# Editing a minibinder against a Bacteroidales lipocalin-like protein

Our target is a lipocalin-like domain-containing protein from Bacteroidales.

Target sequence: MNFKGSHVLLLFFLSNLLFLSCSDDKDILKLDAESLKQTSWSGQHIESYNGGENVLYSEVGIIFYTTETGRYDLKYETDVDPSITEFEYFVDGKLLFIKNNISLGGYWLLIEKSKDKMVLEQSSGGEYSYKATLILERRH

Starting binder, 91 residues: DEELEEKILKIVKEEKEKRLKDLYEEMSEEMKEHIVENMKEEIKLALELAKKYPGLDKIPINVFLPQEVVELGGLKSPKQVFTVDLEEVQQ

Predicted structure:
Amino acid sequence: MNFKGSHVLLLFFLSNLLFLSCSDDKDILKLDAESLKQTSWSGQHIESYNGGENVLYSEVGIIFYTTETGRYDLKYETDVDPSITEFEYFVDGKLLFIKNNISLGGYWLLIEKSKDKMVLEQSSGGEYSYKATLILERRH
Amino acid sequence: DEELEEKILKIVKEEKEKRLKDLYEEMSEEMKEHIVENMKEEIKLALELAKKYPGLDKIPINVFLPQEVVELGGLKSPKQVFTVDLEEVQQ
């Protein structure tokens, strides 16, 4: 019987995630608009759909201007120049809610955060549903 | 609750006709049904969020198009964002 290394790694990560759900980890794994304002982030926007058979990559930059406003840019692989969009938002615990009817609009769930990194997820639907991930690194 | 479901389906119809009109007419019935179910689930999640976060009256929801529709429409992403007015659902 073949044992896949990815299953071992997944179980290891799941064990660590359960441990990280203690009260100290709750303070680390949350969003705060006062901490986000006037910060700049860059990274990858990864969209997975059709049961994971399709994966779409775009480069993303996000600037949080105030506790309620920001601006992002997206550049898909076929784009010459990024598209630039202003947005309104709020945060509450692990939730980032982008209010506008725009490409990154809707609710994003924080799944990982450190001083210089944030990972947020957005998902919808059932078995063949869409999943988007923002993998962001702090910039200056 | 059948009354709530009817309000959701009305919003689904209005939003898909507003944003996807030309593409929707070229979709198979199977694809159309998938999109409707996706929108229903998104609206139900938005309603749950509105219960937790007072002041959310217009919530963006995400509709996710099949690859065939993305290619047909020349779209860059399967994600289409709609705005749902929660006052229409919760009346």

Every structure and binding verdict here comes from computation rather than experiment.

## 1. p.Pro78Tyr

The bottom line on p.Pro78Tyr is poorer predicted binding than the template, our best design so far, which for now is the starting binder. The edit puts an aromatic ring in a binder loop. Neither version can be placed reliably on the target, so contacts offer no explanation. We keep Pro78.

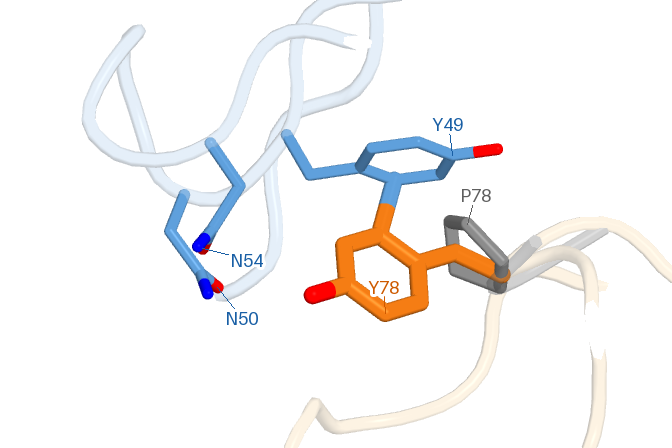
In p.Pro78Tyr, with the old binder laid onto the new pose, the old side chain is gray, the new one orange, and target Tyr49, Asn50 and Asn54 blue. Only one of the repeated predictions is pictured each time, with dashes for its possible hydrogen bonds; the description keeps to bonds found in a majority of the models.

## 2. p.Gln67Pro

If we make p.Gln67Pro, the mutant is predicted to outperform the template. We now have a credible pose, with this helix 3 proline resting against target Tyr49, Asn50 and Tyr128. Proline stiffens the backbone and sits well against aromatic rings, and either property may help. This becomes the template.

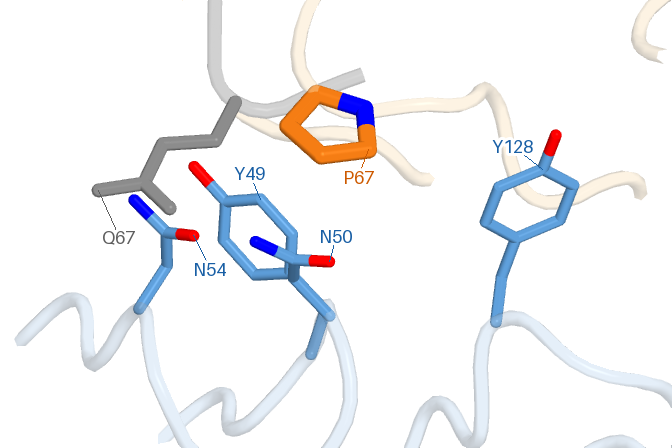
Here is p.Gln67Pro with target Tyr49, Asn50, Asn54 and Tyr128.

## 3. p.His34Gln + p.Lys76Asp

Next comes p.His34Gln + p.Lys76Asp, and the result is a looser predicted binder. In the template, His34 in helix 2 touches target Tyr128, and the loop residue Lys76 forms a salt bridge with target Asp79. The mutant's placement is uncertain. Setting one acid opposite another could be responsible, but we cannot separate the edits. Both are dropped.

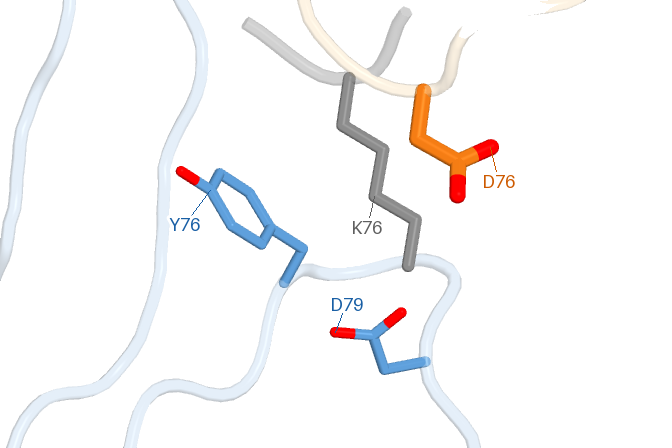
We see p.Lys76Asp with target Tyr76 and Asp79.

## 4. p.Asp85Glu

Carrying p.Asp85Glu, the binder is expected to bind about like the template. Neither acid makes lasting contact with the target from this strand 2 position. Binder Leu45 loses touch with target His7 and Leu11, at no apparent cost. The template stays.

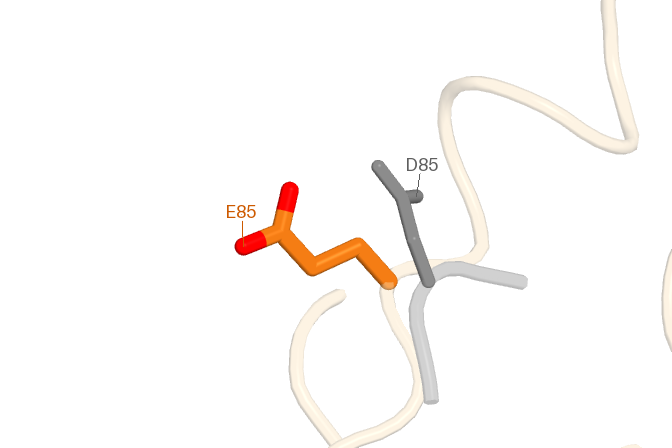
This is p.Asp85Glu, with no target residue near enough to draw.

## 5. p.Pro60Ile

We assess p.Pro60Ile, and it outperforms the template in the prediction. In strand 1, proline meets target Phe97 and Lys99. Isoleucine keeps those, reaches Asn100, Gly106 and Tyr107, and makes a backbone hydrogen bond to Tyr107. Remember that proline has no backbone NH to donate, so replacing it plausibly helps this strand pair with the target. Elsewhere, binder Glu42 gains a hydrogen bond to target Ser124. We carry Ile60 forward.

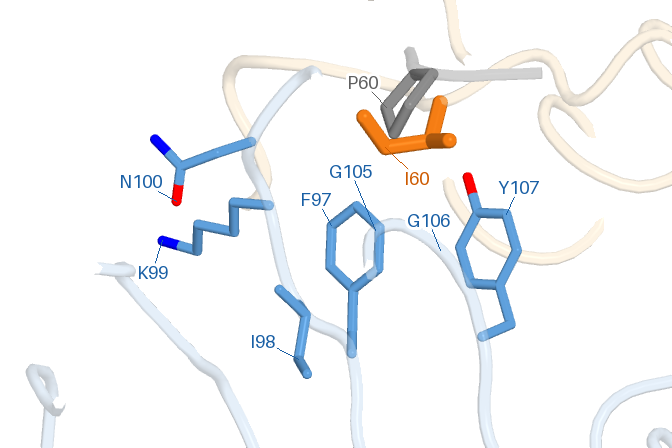
Around p.Pro60Ile are target Phe97, Lys99, Asn100, Gly106 and Tyr107.

## 6. p.Glu41Arg + p.Lys79Arg

The verdict on p.Glu41Arg + p.Lys79Arg is far poorer predicted binding. Glu41 in helix 2 hydrogen-bonds to target His7 in the template. Lys79 in strand 2 bonds to target Gln122 and the backbone of Ser103 and Gly105, while lying against Tyr130. With the arginines, no dependable pose emerges. The broader guanidinium group may not fit lysine's site, though the charge reversal at 41 could also be responsible. We keep neither.

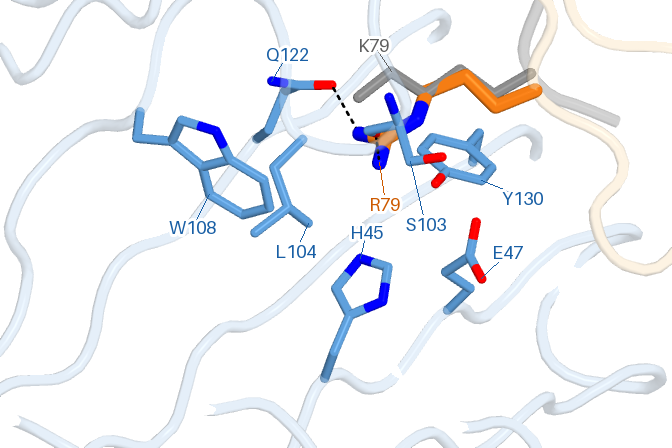
The view shows p.Lys79Arg with target residues including Ser103, Gln122 and Tyr130.

## 7. p.Asn62Phe + p.Phe64Trp

If we make p.Asn62Phe + p.Phe64Trp, the template is predicted to be much the better binder. Both edits enlarge strand 1 side chains. Phe62 presses against target Gly105, Gly106 and Gln122, which asparagine only grazes. Trp64 retains target Ser124 and Tyr130 and adds a hydrogen bond to the serine. Yet binder Leu45 and Lys52 lose contacts near the target's N-terminus. Perhaps the added bulk shifts the binder. The template stands.

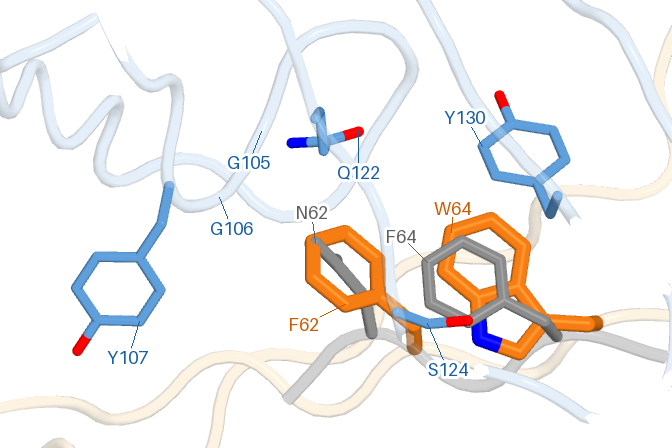
Both p.Asn62Phe and p.Phe64Trp appear with target Gly105, Gly106, Gln122, Ser124 and Tyr130.

## 8. p.His34Tyr + p.Phe64Ile

Next comes p.His34Tyr + p.Phe64Ile, and the result is a far tighter predicted binder. His34 only brushes target Glu127 and Tyr128, whereas tyrosine settles against Glu127. Ile64 keeps target Ser124 and Tyr130 and adds Gly125. Elsewhere, binder Asp57 gains a salt bridge to target Lys99, and binder Thr83 meets target Asn100 and Asn101. A smaller, strand-friendly isoleucine may seat the binder better, but the credit is shared. Both edits enter the template.

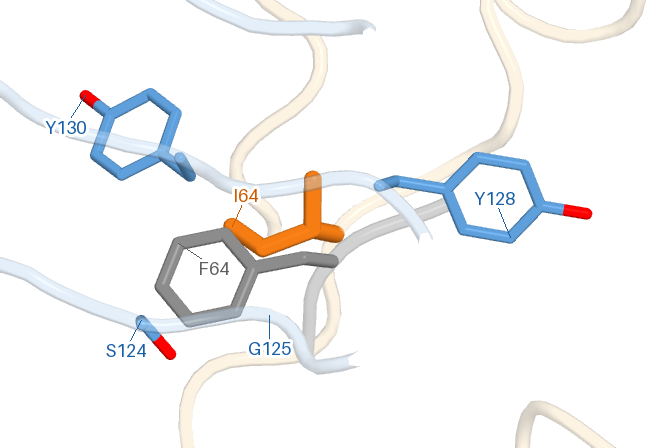
Here p.Phe64Ile sits beside target Ser124, Gly125, Tyr128 and Tyr130.

## 9. p.Tyr53Ser + p.Val81Thr

Carrying p.Tyr53Ser + p.Val81Thr, the binder is expected to bind worse. The loop residue Tyr53 covers target Phe90, Asp92 and Leu95, while serine offers only a hydrogen bond to Asp92. In strand 2, Thr81 adds a backbone hydrogen bond to target Asn101 but loses valine's contact with Gly105. These polar gains probably fail to repay the lost nonpolar contact. We discard both.

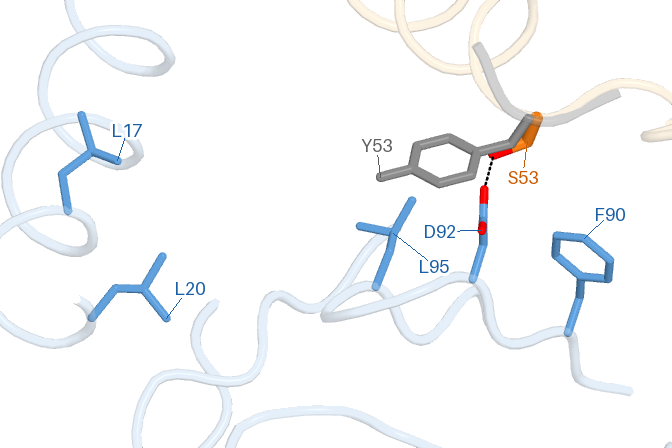
We see p.Tyr53Ser with target residues including Phe90, Asp92 and Leu95.

## 10. p.Pro66Leu + p.Ser77Trp

We assess p.Pro66Leu + p.Ser77Trp, and it falls far short of the template in the prediction. Both sites lie in binder loops, where Pro66 leans on target Tyr128 and Ser77 hydrogen-bonds to target Glu47. The mutant cannot be positioned with confidence. Losing proline's rigidity or swapping a small hydroxyl for a large ring could each explain that. Neither edit stays.

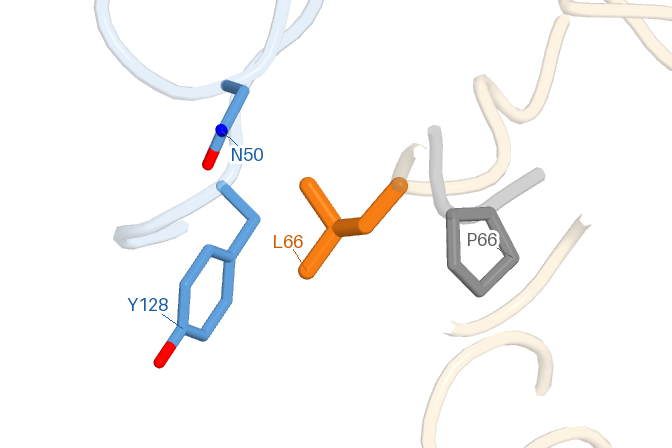
This is p.Pro66Leu with target Asn50 and Tyr128.

## 11. p.Ile64Arg + p.Pro67Gln

The bottom line on p.Ile64Arg + p.Pro67Gln is much weaker predicted binding. Arg64 hydrogen-bonds to the backbone of target Gly125 and reaches Ser129, but leaves Ser124. Gln67 retains only Tyr49 of proline's target partners, and binder Ile60 loses its backbone bond to target Tyr107. Reversing the helpful edit from mutant 2 probably contributes, although arginine's share is unknown. The template is unchanged.

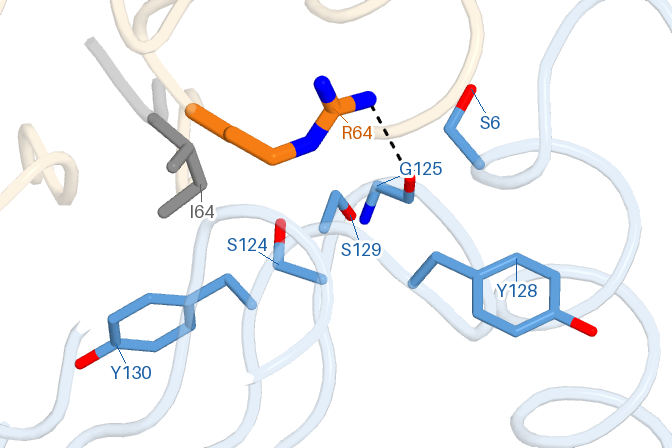
Near p.Ile64Arg are target Ser124, Gly125, Tyr128, Ser129 and Tyr130.

## 12. p.Lys58Met + p.Lys76Asn

If we make p.Lys58Met + p.Lys76Asn, the mutant is predicted to beat the template. In strand 1, Lys58 touches only target Phe97; methionine extends to Lys99 and Asn100. Removing a positive charge beside a target lysine may help. Asn76 stays against target Tyr76 but gives up the salt bridge to Asp79, so that bridge looks dispensable here. We adopt the pair, without knowing which edit matters more.

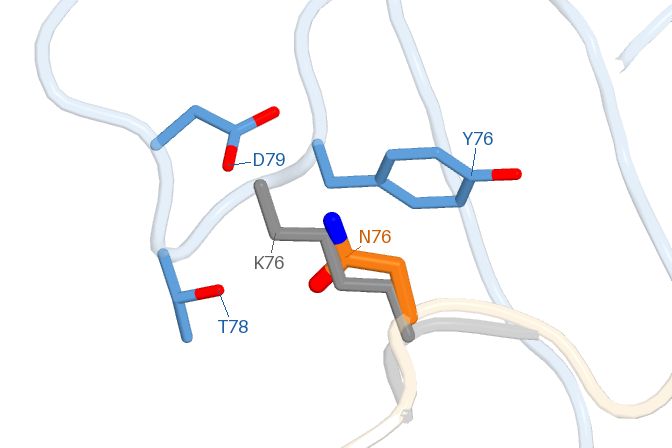
The view shows p.Lys76Asn with target Tyr76, Thr78 and Asp79.

## 13. p.Tyr53His + p.Asn62Val

Next comes p.Tyr53His + p.Asn62Val, and the result is a looser predicted binder. His53 keeps target Asp92 and Leu95, adding Phe97 and a hydrogen bond to Asp92. Val62, like asparagine, hardly engages the target. Meanwhile, binder Met58 loses target Phe97, and binder Ile60 loses its backbone bond to target Tyr107. That loosening along strand 1 may outweigh the local gains. We keep the template.

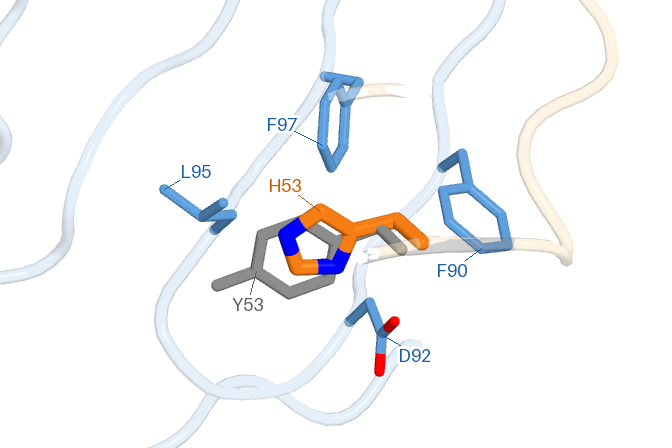
Here is p.Tyr53His with target Phe90, Asp92, Leu95 and Phe97.

## 14. p.Asp85Glu

Carrying p.Asp85Glu, now on the current template, the binder is expected to bind about equally well. The longer acid just reaches target Asn100, and binder Asn76 gains a hydrogen bond to target Asp79. Position 85 again looks peripheral, and we retain aspartate.

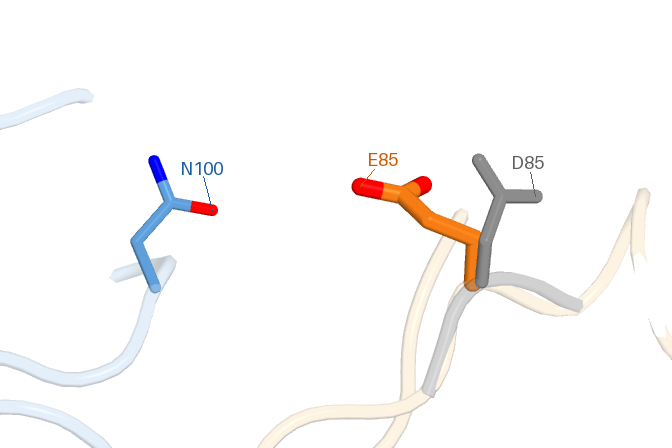
We see p.Asp85Glu beside target Asn100, with the old binder laid onto the new pose.

## 15. p.Thr83Leu

We assess p.Thr83Leu, and it performs far worse than the template in the prediction. Leucine keeps this strand 2 position's contacts with target Asn100 and Asn101 and adds Lys99, while binder Ile60 loses target Gly105. Those changes hardly explain so large a drop. Possibly the small, polar, beta-branched threonine better suits both its strand and the asparagines opposite. Thr83 stays.

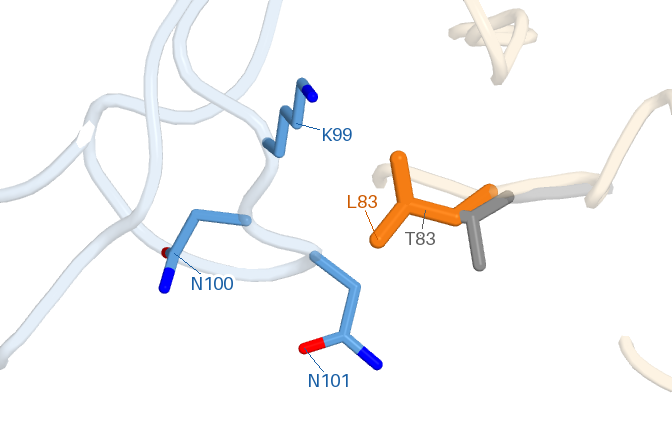
With the old binder laid onto the new pose, p.Thr83Leu faces target Lys99, Asn100 and Asn101.

## 16. p.Met58Ala + p.Asn62Val

The verdict on p.Met58Ala + p.Asn62Val is poorer predicted binding. Ala58 touches target Lys99 but loses methionine's contacts with Phe97 and Asn100. Val62 now rests on target Ser124, yet binder Thr83 parts from target Asn100 and Asn101. Alanine is probably too short, though valine also appears in mutant 13 and may share the blame. We keep neither.

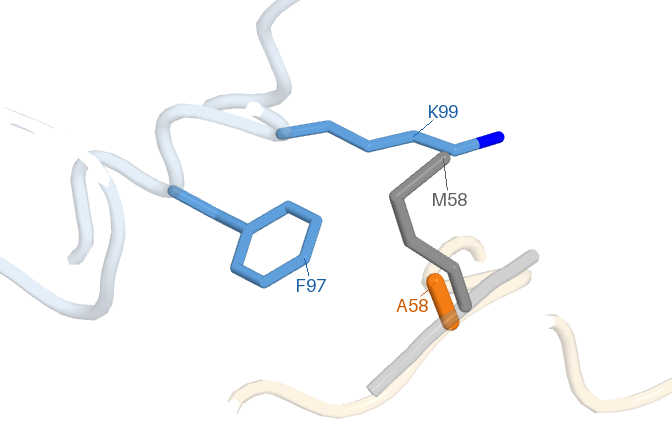
This is p.Met58Ala with target Phe97 and Lys99, the old binder laid onto the new pose.

## What the predictions favor

Our best design is mutant 12, carrying p.His34Tyr + p.Lys58Met + p.Pro60Ile + p.Phe64Ile + p.Gln67Pro + p.Lys76Asn. Its interface is modelled with confidence, and it is predicted to bind far better than the starting binder.

Final sequence: DEELEEKILKIVKEEKEKRLKDLYEEMSEEMKEYIVENMKEEIKLALELAKKYPGLDMIIINVILPPEVVELGGLNSPKQVFTVDLEEVQQ

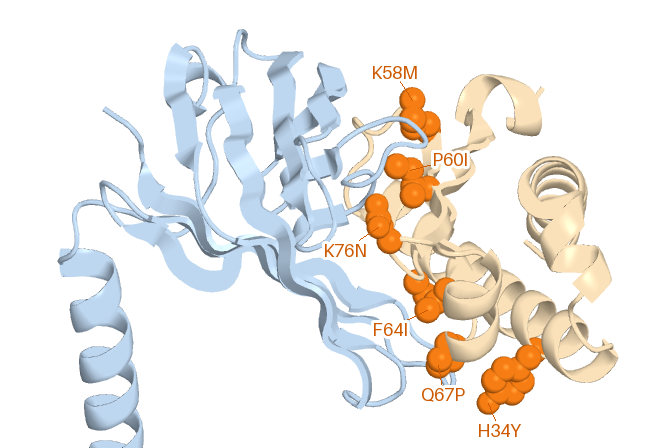
The whole final complex shows the target in pale blue, the binder in pale orange, and side chains that differ from the start as orange spheres.

So what does this target want? The predictions favor medium-sized nonpolar side chains along binder strand 1: Met58 and Ile60 over target Phe97 and Lys99, and Ile64 against target Ser124, Tyr128 and Tyr130. Position 60 should be free to make its backbone bond to target Tyr107. They favor compact binder prolines at 66, 67 and 78 against the target's Tyr49, Tyr128 and Tyr130 cluster. Binder tyrosines fit at 34, against target Glu127, and at 53, over target Leu95.

The polar anchors worth keeping are binder Glu42 to target Ser124, Asp57 to Lys99, Ser77 to Glu47, and Lys79 to Gln122 and the nearby loop backbone. Binder Thr83 suits target Asn100 and Asn101, while position 85 accepts either acid.

The clearest things to avoid are proline at binder position 60, glutamine at 67 and leucine at 83. Paired edits also argue, less directly, against extra bulk at 62, 64 and 77, arginine at 41, 64 or 79, an acid at 76, and short side chains at 53 and 58. Throughout, extra contacts at an edited residue do not guarantee better predicted binding, so watch what happens to the rest of the interface.